# An antibody Fv against a CBS domain-containing protein

The target is a CBS domain-containing protein from Alphaproteobacteria: MSRDVEFIEAHASAQDAAILMGEIEVGALPVGTAERLDGIVTDRDLLYRVVARGRDPSTVSVKEVASRPVLTCGPEDTLRVAMDLMIANYVRRLPVVDGAGAVVGWLTLADISRHLLVEDAALQSVLQALTEGSEGP

The starting Fv, with heavy (HC) and light (LC) chains each numbered sequentially: VH: EVQLLESGGGLVQPGGSLRLSCAASGFTLSSYVMNWVRQAPGKGLEWVSSIEGSLDDTYYADSVKGRFTISRDNSKNTLYLQMNSLRAEDTAVYYCAGGRVYTGMAVWGQGTTVTVSS VL: DIQMTQSPSSLSASVGDRVTITCRSSQRIPTNVNWYQQKPGKAPKLLIFVALKLLSGVPSRFRGSGSETDFTLTISGLQPEDSATYYCQQQKDHPYTFGGGTKVEIK

A model of the two together, with the target as the first chain:
């Protein structure tokens, strides 16, 4: 789990988001602050909602293209629920919120895969099948 | 204890105006996505309006656009719904409801009744 | 606008039964569905959000499933206190539309 979380403000441009994603080598950014999470913007959001639509990324705001629903992991969530959410929403990572609702990190599909690799080979096979056709960074 | 308490309902004639209030306690209203939801007698739930995000973006159902205005006062931790040009079909129980951006409407008030009739 | 079609409109079941309520969206919405319970004379109560997550404090007999267009609320081992009207709601795009409701009665 990554503990270094960089935020982008809601009125920033899609271009600013893409630049920041490239600079810190991430595929998703939380929108807002740790105390007030407004949404999540992903590289897929930028690809599908800006690039694919032929829009000028310097004129499109992050709040306009951010993912909905805002998906998170919390202390009560199982790895199974996290996997099901990632599959159903076509995302490879979820922000982690603590008991106070603050964003404290990321849970990635890679994190889940490493955990399963250590604990159960049969679950590794299922996870591989479910991630077939996933788009990577 | 997290609570929402609506007030301001009542009887009003068609074309009239009314302002609903929703006082929040036990949490900071501005950190939540806040909604107004109404329920006409014997009918289902209808989403009316929301205010959300760090920029306080507002959204409205088509049936109320241009007539209703959602707002909040952070110093009073209170949500408002200004209702103008009221019509008979606006008659309902109005609920204040909300939650964090990553949940649904986890917190609901008890509702306040608005009756629009001659 | 995204319409939510809920079925059945009502059902009657016995204590201990497995009850299934479905909600279909007019557009593909990955997991952007919430489920609410409303008892007569009371405000609705959130049970499930993002189709799959149970709100803390909600009994584990409630379960949400589905994605895309078809969503299901399942009650395993129906209890007398589960007699209520249940609503689905999409939260993908404004307006955040509700389903028409499903009234669950205990035989």
């Amino acid at each position: 789990m990554s503990r270094d979380v960089e935020f982008i403000e809601a009125h920033a441009s899609a271009q600013d988001a893409a630049i920041l994603m490239g600079e810190i080598e991430v595929g998703a950014l939380p929108v807002g602050t740790a105390e007030r999470l407004d949404g999540i913007v992903t590289d897929r959001d930028l690809l599908y909602r800006v690039v694919a639509r032929g829009r000028d990324p310097s004129t499109v705001s992050v709040k306009e293209v951010a993912s909905r629903p805002v998906l998170t992991c919390g202390p009560e969530d199982t790895l199974r629920v996290a996997m099901d959410l990632m599959i159903a929403n076509y995302v490879r990572r979820l922000p982690v919120v603590d008991g106070a609702g603050a964003v404290v990190g990321w849970l990635t599909l890679a994190d889940i895969s490493r955990h399963l690799l250590v604990e159960d080979a049969a679950l590794q096979s299922v996870l591989q099948a479910l991630t077939e056709g996933s788009e990577g960074p | 204890e997290v609570q929402l308490l609506e007030s301001g309902g009542g009887l009003v004639q068609p074309g009239g105006s009314l302002r609903l209030s929703c006082a929040a306690s036990g949490f900071t209203l501005s950190s939540y996505v806040m909604n107004w939801v109404r329920q006409a007698p014997g009918k289902g739930l209808e989403w009316v309006s929301s205010i959300e995000g760090s920029l306080d973006d507002t959204y409205y159902a088509d049936s109320v656009k241009g007539r209703f205005t959602i707002s909040r006062d952070n110093s009073k931790n209170t949500l408002y719904l200004q209702m103008n040009s009221l019509r008979a079909e606006d008659t309902a129980v109005y609920y204040c409801a909300g939650g964090r951006v990553y949940t649904g409407m986890a917190v609901w008030g008890q509702g306040t009744t608005v009756t629009v009739s001659s | 606008d995204i319409q939510m079609t809920q079925s059945p409109s009502s059902l009657s079941a016995s204590v201990g039964d497995r009850v299934t309520i479905t909600c279909r969206s007019s557009q593909r919405i990955p997991t952007n569905v919430n489920w609410y319970q409303q008892k007569p004379g009371k405000a609705p109560k959130l049970l499930i959000f993002v189709a799959l997550k149970l709100l803390s404090g909600v009994p584990s007999r409630f379960r949400g499933s589905g994605s895309e267009t078809d969503f299901t609320l399942t009650i395993s081992g129906l209890q007398p206190e589960d007699s209520a009207t249940y609503y689905c709601q999409q939260q993908k795009d404004h307006p955040y539309t509700f389903g028409g409701g499903t009234k669950v009665e205990i035989k």

All structures here are computed, so read every binding outcome as a prediction rather than a measurement.

## 1. HC p.Ser30Arg and HC p.Tyr102Phe

We begin with HC Ser30 in CDR-H1, whose backbone hydrogen-bonds to target Arg36, and HC Tyr102 in CDR-H3, which rests against target Val70 and Thr72. With these substitutions, the predicted association seems to deteriorate sharply. No reliable pose emerges. An arginine beside target Arg36 may be repelled, or the tyrosine hydroxyl may matter.

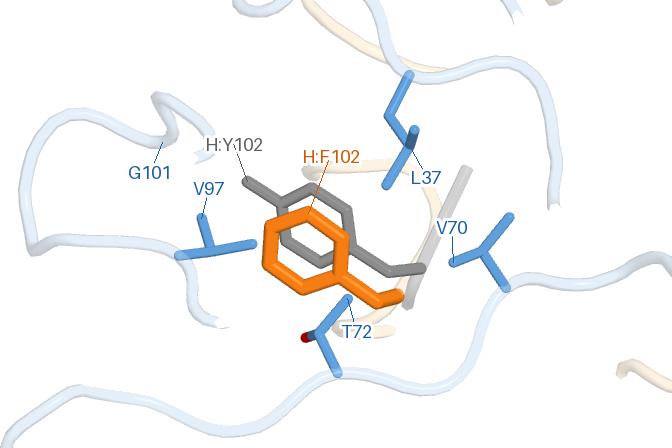
HC p.Tyr102Phe near target Val70 and Thr72, with the old side chain gray, the new one orange and target residues blue. The close-ups each come from a single predicted structure, whose polar contacts are dashed; the discussion ignores those that don't recur across predictions.

## 2. HC p.Tyr102Asn and LC p.Thr31Asn

Again we change the ring lying on target Val70 and Thr72, now alongside LC Thr31 in CDR-L1, which touches and hydrogen-bonds to target Asn89. With both asparagines in place, predicted affinity will probably fall steeply. The model cannot dock this variant convincingly. Losing the aromatic surface could hurt, but we cannot separate the two substitutions.

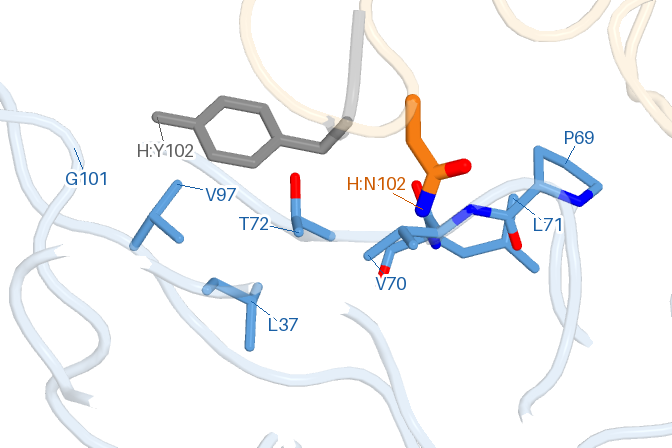
HC p.Tyr102Asn, laid onto the earlier design's pose, near target Val70 and Thr72.

## 3. LC p.Val50Met

LC Val50, in CDR-L2, nestles against target Pro69, Leu71 and Leu85. Methionine here is expected to weaken binding greatly. There is no dependable pose to inspect, but only one residue has changed. This hydrophobic patch probably suits a compact, branched side chain better than a long, flexible one.

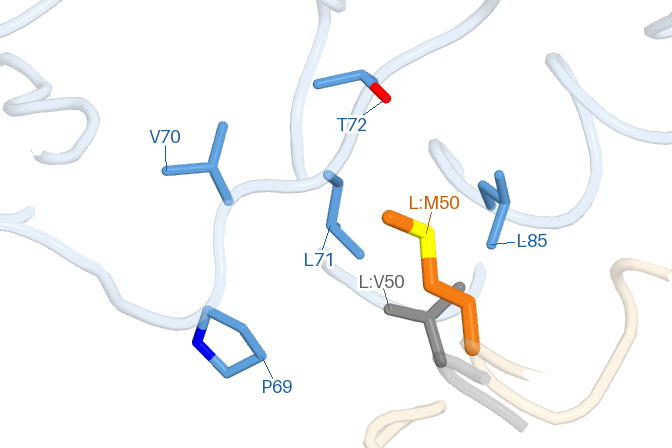
LC p.Val50Met among target Pro69, Leu71 and Leu85.

## 4. HC p.Glu52Tyr and LC p.Lys53Arg

HC Glu52, in CDR-H2, forms a salt bridge with target Arg68. LC Lys53, in CDR-L2, forms one with target Asp77, hydrogen-bonds to the Thr72 backbone and touches Leu85. Relative to the incumbent, still our starting design, this pair seems to leave modelled complex formation about the same.

The tyrosine trades its predecessor's salt bridge for packing against target Arg68. The arginine keeps the lysine's partners and adds contacts, including target Cys73. Gains and losses may cancel, and neither substitution is kept.

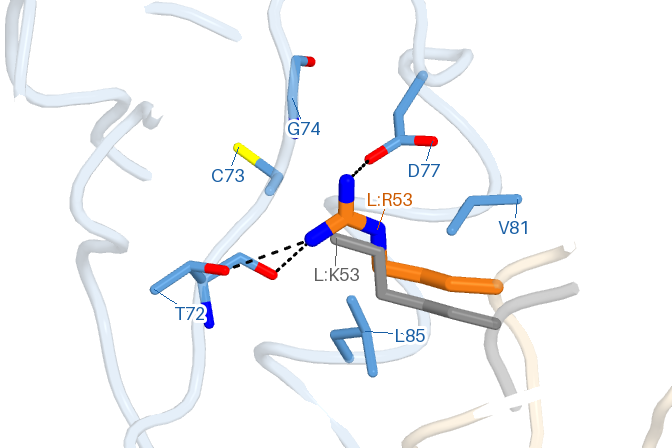
LC p.Lys53Arg beside target Thr72, Cys73, Asp77 and Leu85.

## 5. HC p.Gly53Ser and HC p.Val101Arg

HC Gly53, in CDR-H2, only grazes target Arg36 and Asp38, while HC Val101, in CDR-H3, sits against target Leu37 and Val70. With these substitutions, the predicted association seems to deteriorate badly, and no trustworthy pose is found. A charge may sit poorly on that hydrophobic surface, or the glycine's position may lack room for a side chain.

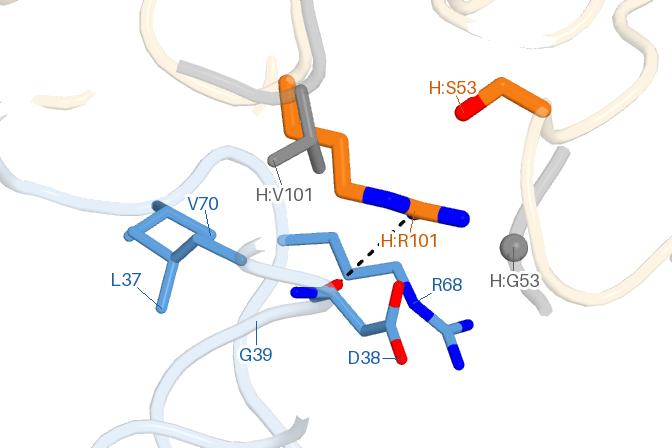
HC p.Val101Arg and HC p.Gly53Ser near target Leu37, Asp38 and Val70.

## 6. HC p.Ser31His and LC p.Asn32Phe

HC Ser31, in CDR-H1, has no lasting target contact. LC Asn32, in CDR-L1, touches target Pro69 and hydrogen-bonds to the Arg68 backbone. Given both substitutions, predicted affinity will probably increase, and this variant becomes the incumbent.

The histidine reaches target Glu35, and the phenylalanine gives up the hydrogen bond to cover target Pro69 and Leu71. An aromatic ring plausibly suits that nonpolar loop surface, though either substitution could supply the gain.

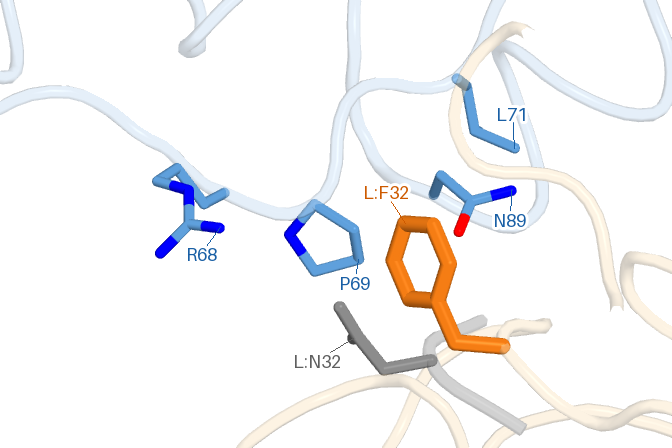
LC p.Asn32Phe beside target Arg68, Pro69 and Leu71.

## 7. LC p.Pro30Arg

Staying in CDR-L1, we come to LC Pro30, which leans on target Asn89. Arginine here is expected to improve binding, and we carry it forward.

It keeps that contact and extends to target Tyr90, while across the interface HC Arg100 gains a hydrogen bond to the target Glu35 backbone. No salt bridge appears for the new arginine, so the benefit may come from its longer reach.

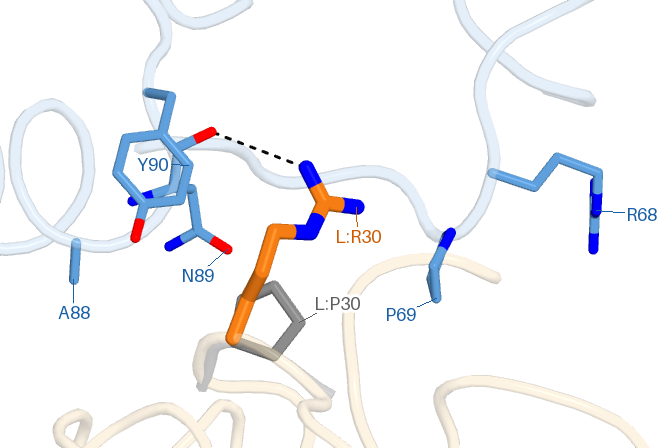
LC p.Pro30Arg near target Asn89 and Tyr90.

## 8. HC p.Val101Tyr and LC p.Thr31Ser

We return to HC Val101, against target Leu37 and Val70, and LC Thr31, hydrogen-bonded to target Asn89. Relative to the incumbent, these substitutions seem to leave modelled complex formation essentially unaffected, and neither is retained.

The tyrosine lies against target Arg36, Leu37 and Val97 and hydrogen-bonds to the Ala34 and Gly101 backbones, so there is apparently room for a large neutral residue. The serine preserves the bond to target Asn89. Notice that extra contacts need not mean a better design.

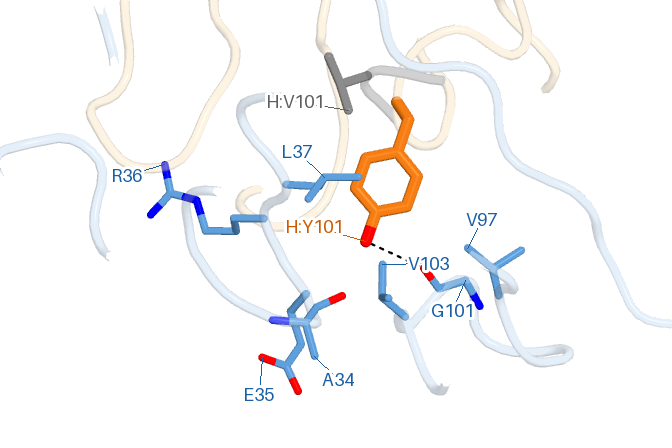
HC p.Val101Tyr among target Ala34, Arg36, Leu37, Val97 and Gly101.

## 9. HC p.Arg100Leu and LC p.Thr31Asn

HC Arg100, in CDR-H3, hydrogen-bonds to the backbones of target Glu35 and Ala100 and touches Gly101. LC Thr31 still bonds to target Asn89. With this pair, the predicted association seems to deteriorate severely, leaving no credible pose. Leucine's side chain cannot donate hydrogen bonds, which may explain it. But LC Asn31 also appeared in an earlier poor variant, so it remains a suspect.

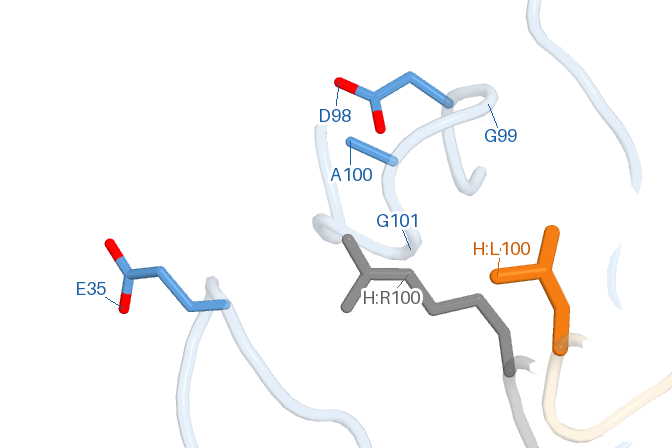
HC p.Arg100Leu near target Glu35, Ala100 and Gly101.

## 10. HC p.Leu55Ala and LC p.Thr31Gly

Now we shrink HC Leu55, which lies against target Ala10 and Lys63 from CDR-H2, and LC Thr31, the partner of target Asn89. After these substitutions, predicted affinity will probably drop a long way. The model settles on no convincing arrangement. Alanine removes nonpolar surface and glycine removes the hydroxyl that serine kept, so either loss could be responsible.

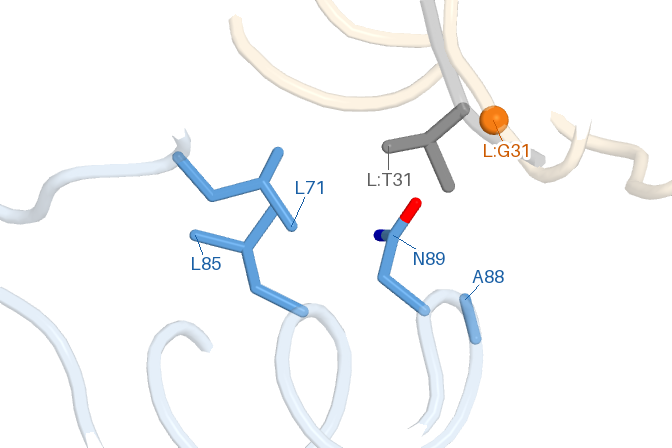
LC p.Thr31Gly near target Leu85 and Asn89.

## 11. HC p.Ser54Arg and LC p.Leu52Arg

HC Ser54, in CDR-H2, touches target Arg36 and hydrogen-bonds through both backbone and side chain to Asp38, on a strand. LC Leu52, in CDR-L2, rests on the target's helical Asp84 and Leu85. The two arginines are expected to weaken binding substantially.

Neither forms a salt bridge with the nearby aspartate. HC Arg54 loses the bonds to target Asp38 and keeps only Arg36, while LC Arg52 keeps only target Leu85. Other heavy-chain contacts also disappear, suggesting that the extra bulk disturbs the fit.

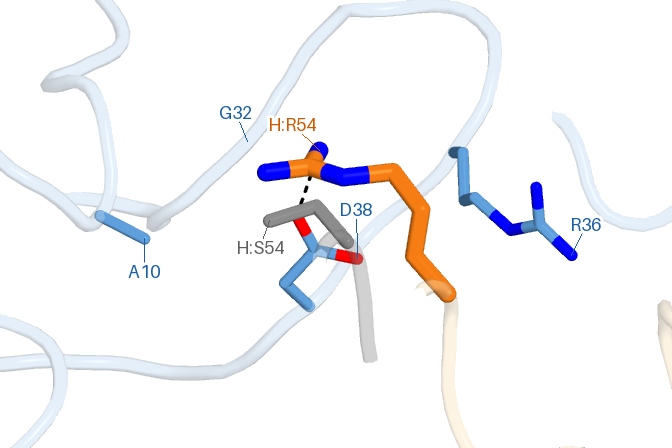
HC p.Ser54Arg beside target Arg36 and Asp38.

## 12. LC p.Arg30Lys and LC p.Phe32Ile

Both positions have changed before: LC Arg30 now touches target Asn89 and Tyr90, and LC Phe32 covers target Pro69 and Leu71. Relative to the incumbent, this pair seems to disfavor modelled complex formation, so we discard it.

The lysine keeps target Asn89 but loses Tyr90. The isoleucine loses both of the ring's partners and merely brushes target Asn89. Preserving charge and hydrophobicity seems insufficient when reach and shape change.

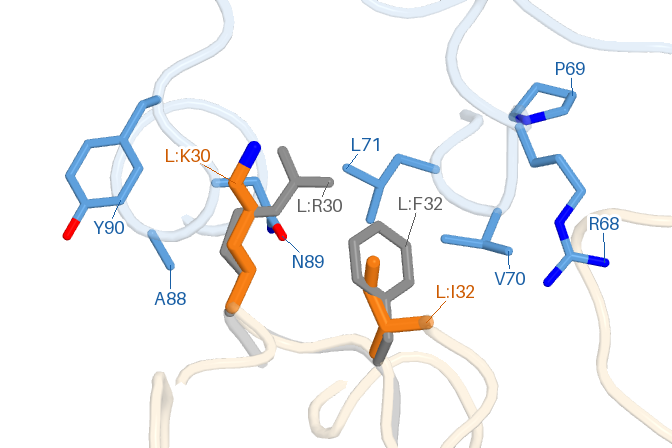
LC p.Arg30Lys and LC p.Phe32Ile near target Pro69, Leu71, Asn89 and Tyr90.

## 13. HC p.Ala106Asp and LC p.Lys92Phe

HC Ala106, in CDR-H3, makes no consistent target contact, and LC Lys92, in CDR-L3, touches target Pro69. With these substitutions, the predicted association seems to improve, giving us a new incumbent.

The aspartate likewise stays clear of the target, and the phenylalanine lies on target Pro69. Nearby, LC Arg30 gains a hydrogen bond to that proline's backbone, and LC Thr31 reaches target Leu85. A ring may suit proline better than lysine does, though an indirect effect of the aspartate remains possible.

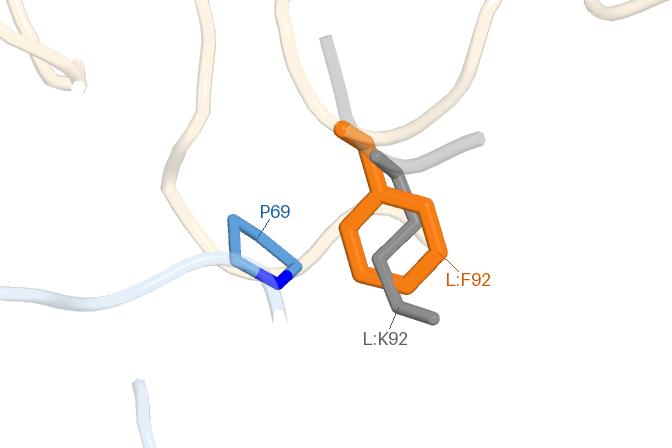
LC p.Lys92Phe beside target Pro69.

## 14. HC p.Asp57Tyr and LC p.Arg28Trp

HC Asp57, in CDR-H2, forms a salt bridge with target Lys63, and LC Arg28, in CDR-L1, hydrogen-bonds to target Tyr90. With aromatics at both sites, predicted affinity will probably decrease markedly, and the incumbent stands.

Each ring touches the same partner but loses the polar bond. The salt bridge from HC Asp56 to target Arg36 also vanishes. Here, packing seems a poor replacement for polar pairing.

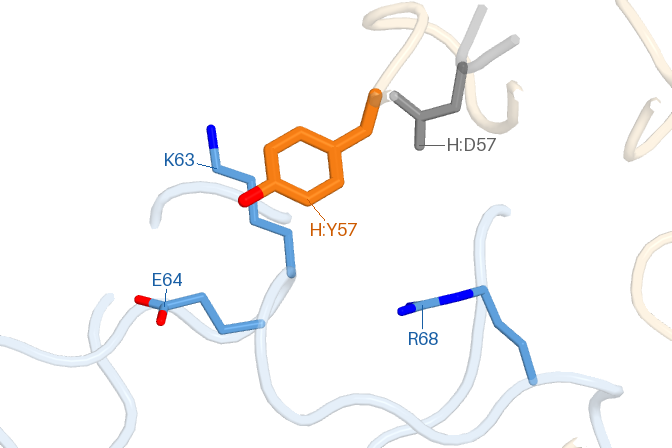
HC p.Asp57Tyr near target Lys63.

## The resulting design

Our best design is variant 13, carrying HC p.Ser31His and p.Ala106Asp with LC p.Pro30Arg, p.Asn32Phe and p.Lys92Phe. It is predicted to bind far better than the start, although its modelled interface is only moderately certain.

Its sequence: VH: EVQLLESGGGLVQPGGSLRLSCAASGFTLSHYVMNWVRQAPGKGLEWVSSIEGSLDDTYYADSVKGRFTISRDNSKNTLYLQMNSLRAEDTAVYYCAGGRVYTGMDVWGQGTTVTVSS VL: DIQMTQSPSSLSASVGDRVTITCRSSQRIRTFVNWYQQKPGKAPKLLIFVALKLLSGVPSRFRGSGSETDFTLTISGLQPEDSATYYCQQQFDHPYTFGGGTKVEIK

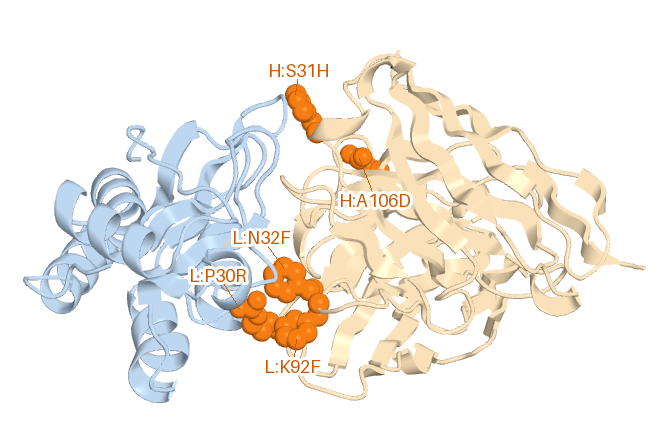
The whole final complex, with the target pale blue, the binder pale orange and side chains that differ from the start as orange spheres.

## What this target wants

The predictions favor nonpolar cover for target Pro69, Val70, Leu71 and Leu85: aromatics at LC 32, LC 92 and HC 102, and a compact valine at LC 50. Near target Asn89 and Tyr90, they favor arginines at LC 28 and 30 and a small hydroxyl residue at LC 31.

Around this patch, they favor keeping polar partners: HC Ser54 for target Asp38, HC Asp56 for target Arg36, HC Asp57 for target Lys63, HC Arg100 for the target Glu35 and Ala100 backbones, and a positive residue at LC 53 for target Asp77. HC His31 against target Glu35, leucines at HC 55 and LC 52, and a neutral residue at HC 101 complete the picture.

Most of these preferences are inferred from paired substitutions, and only LC Arg30 and LC Val50 are supported by single changes. With that caution, the predictions argue against lengthening LC 50, shrinking the CDR-L1 contacts, crowding target Arg36 with arginines, or replacing the polar bonds to target Lys63 and Tyr90 with bulk.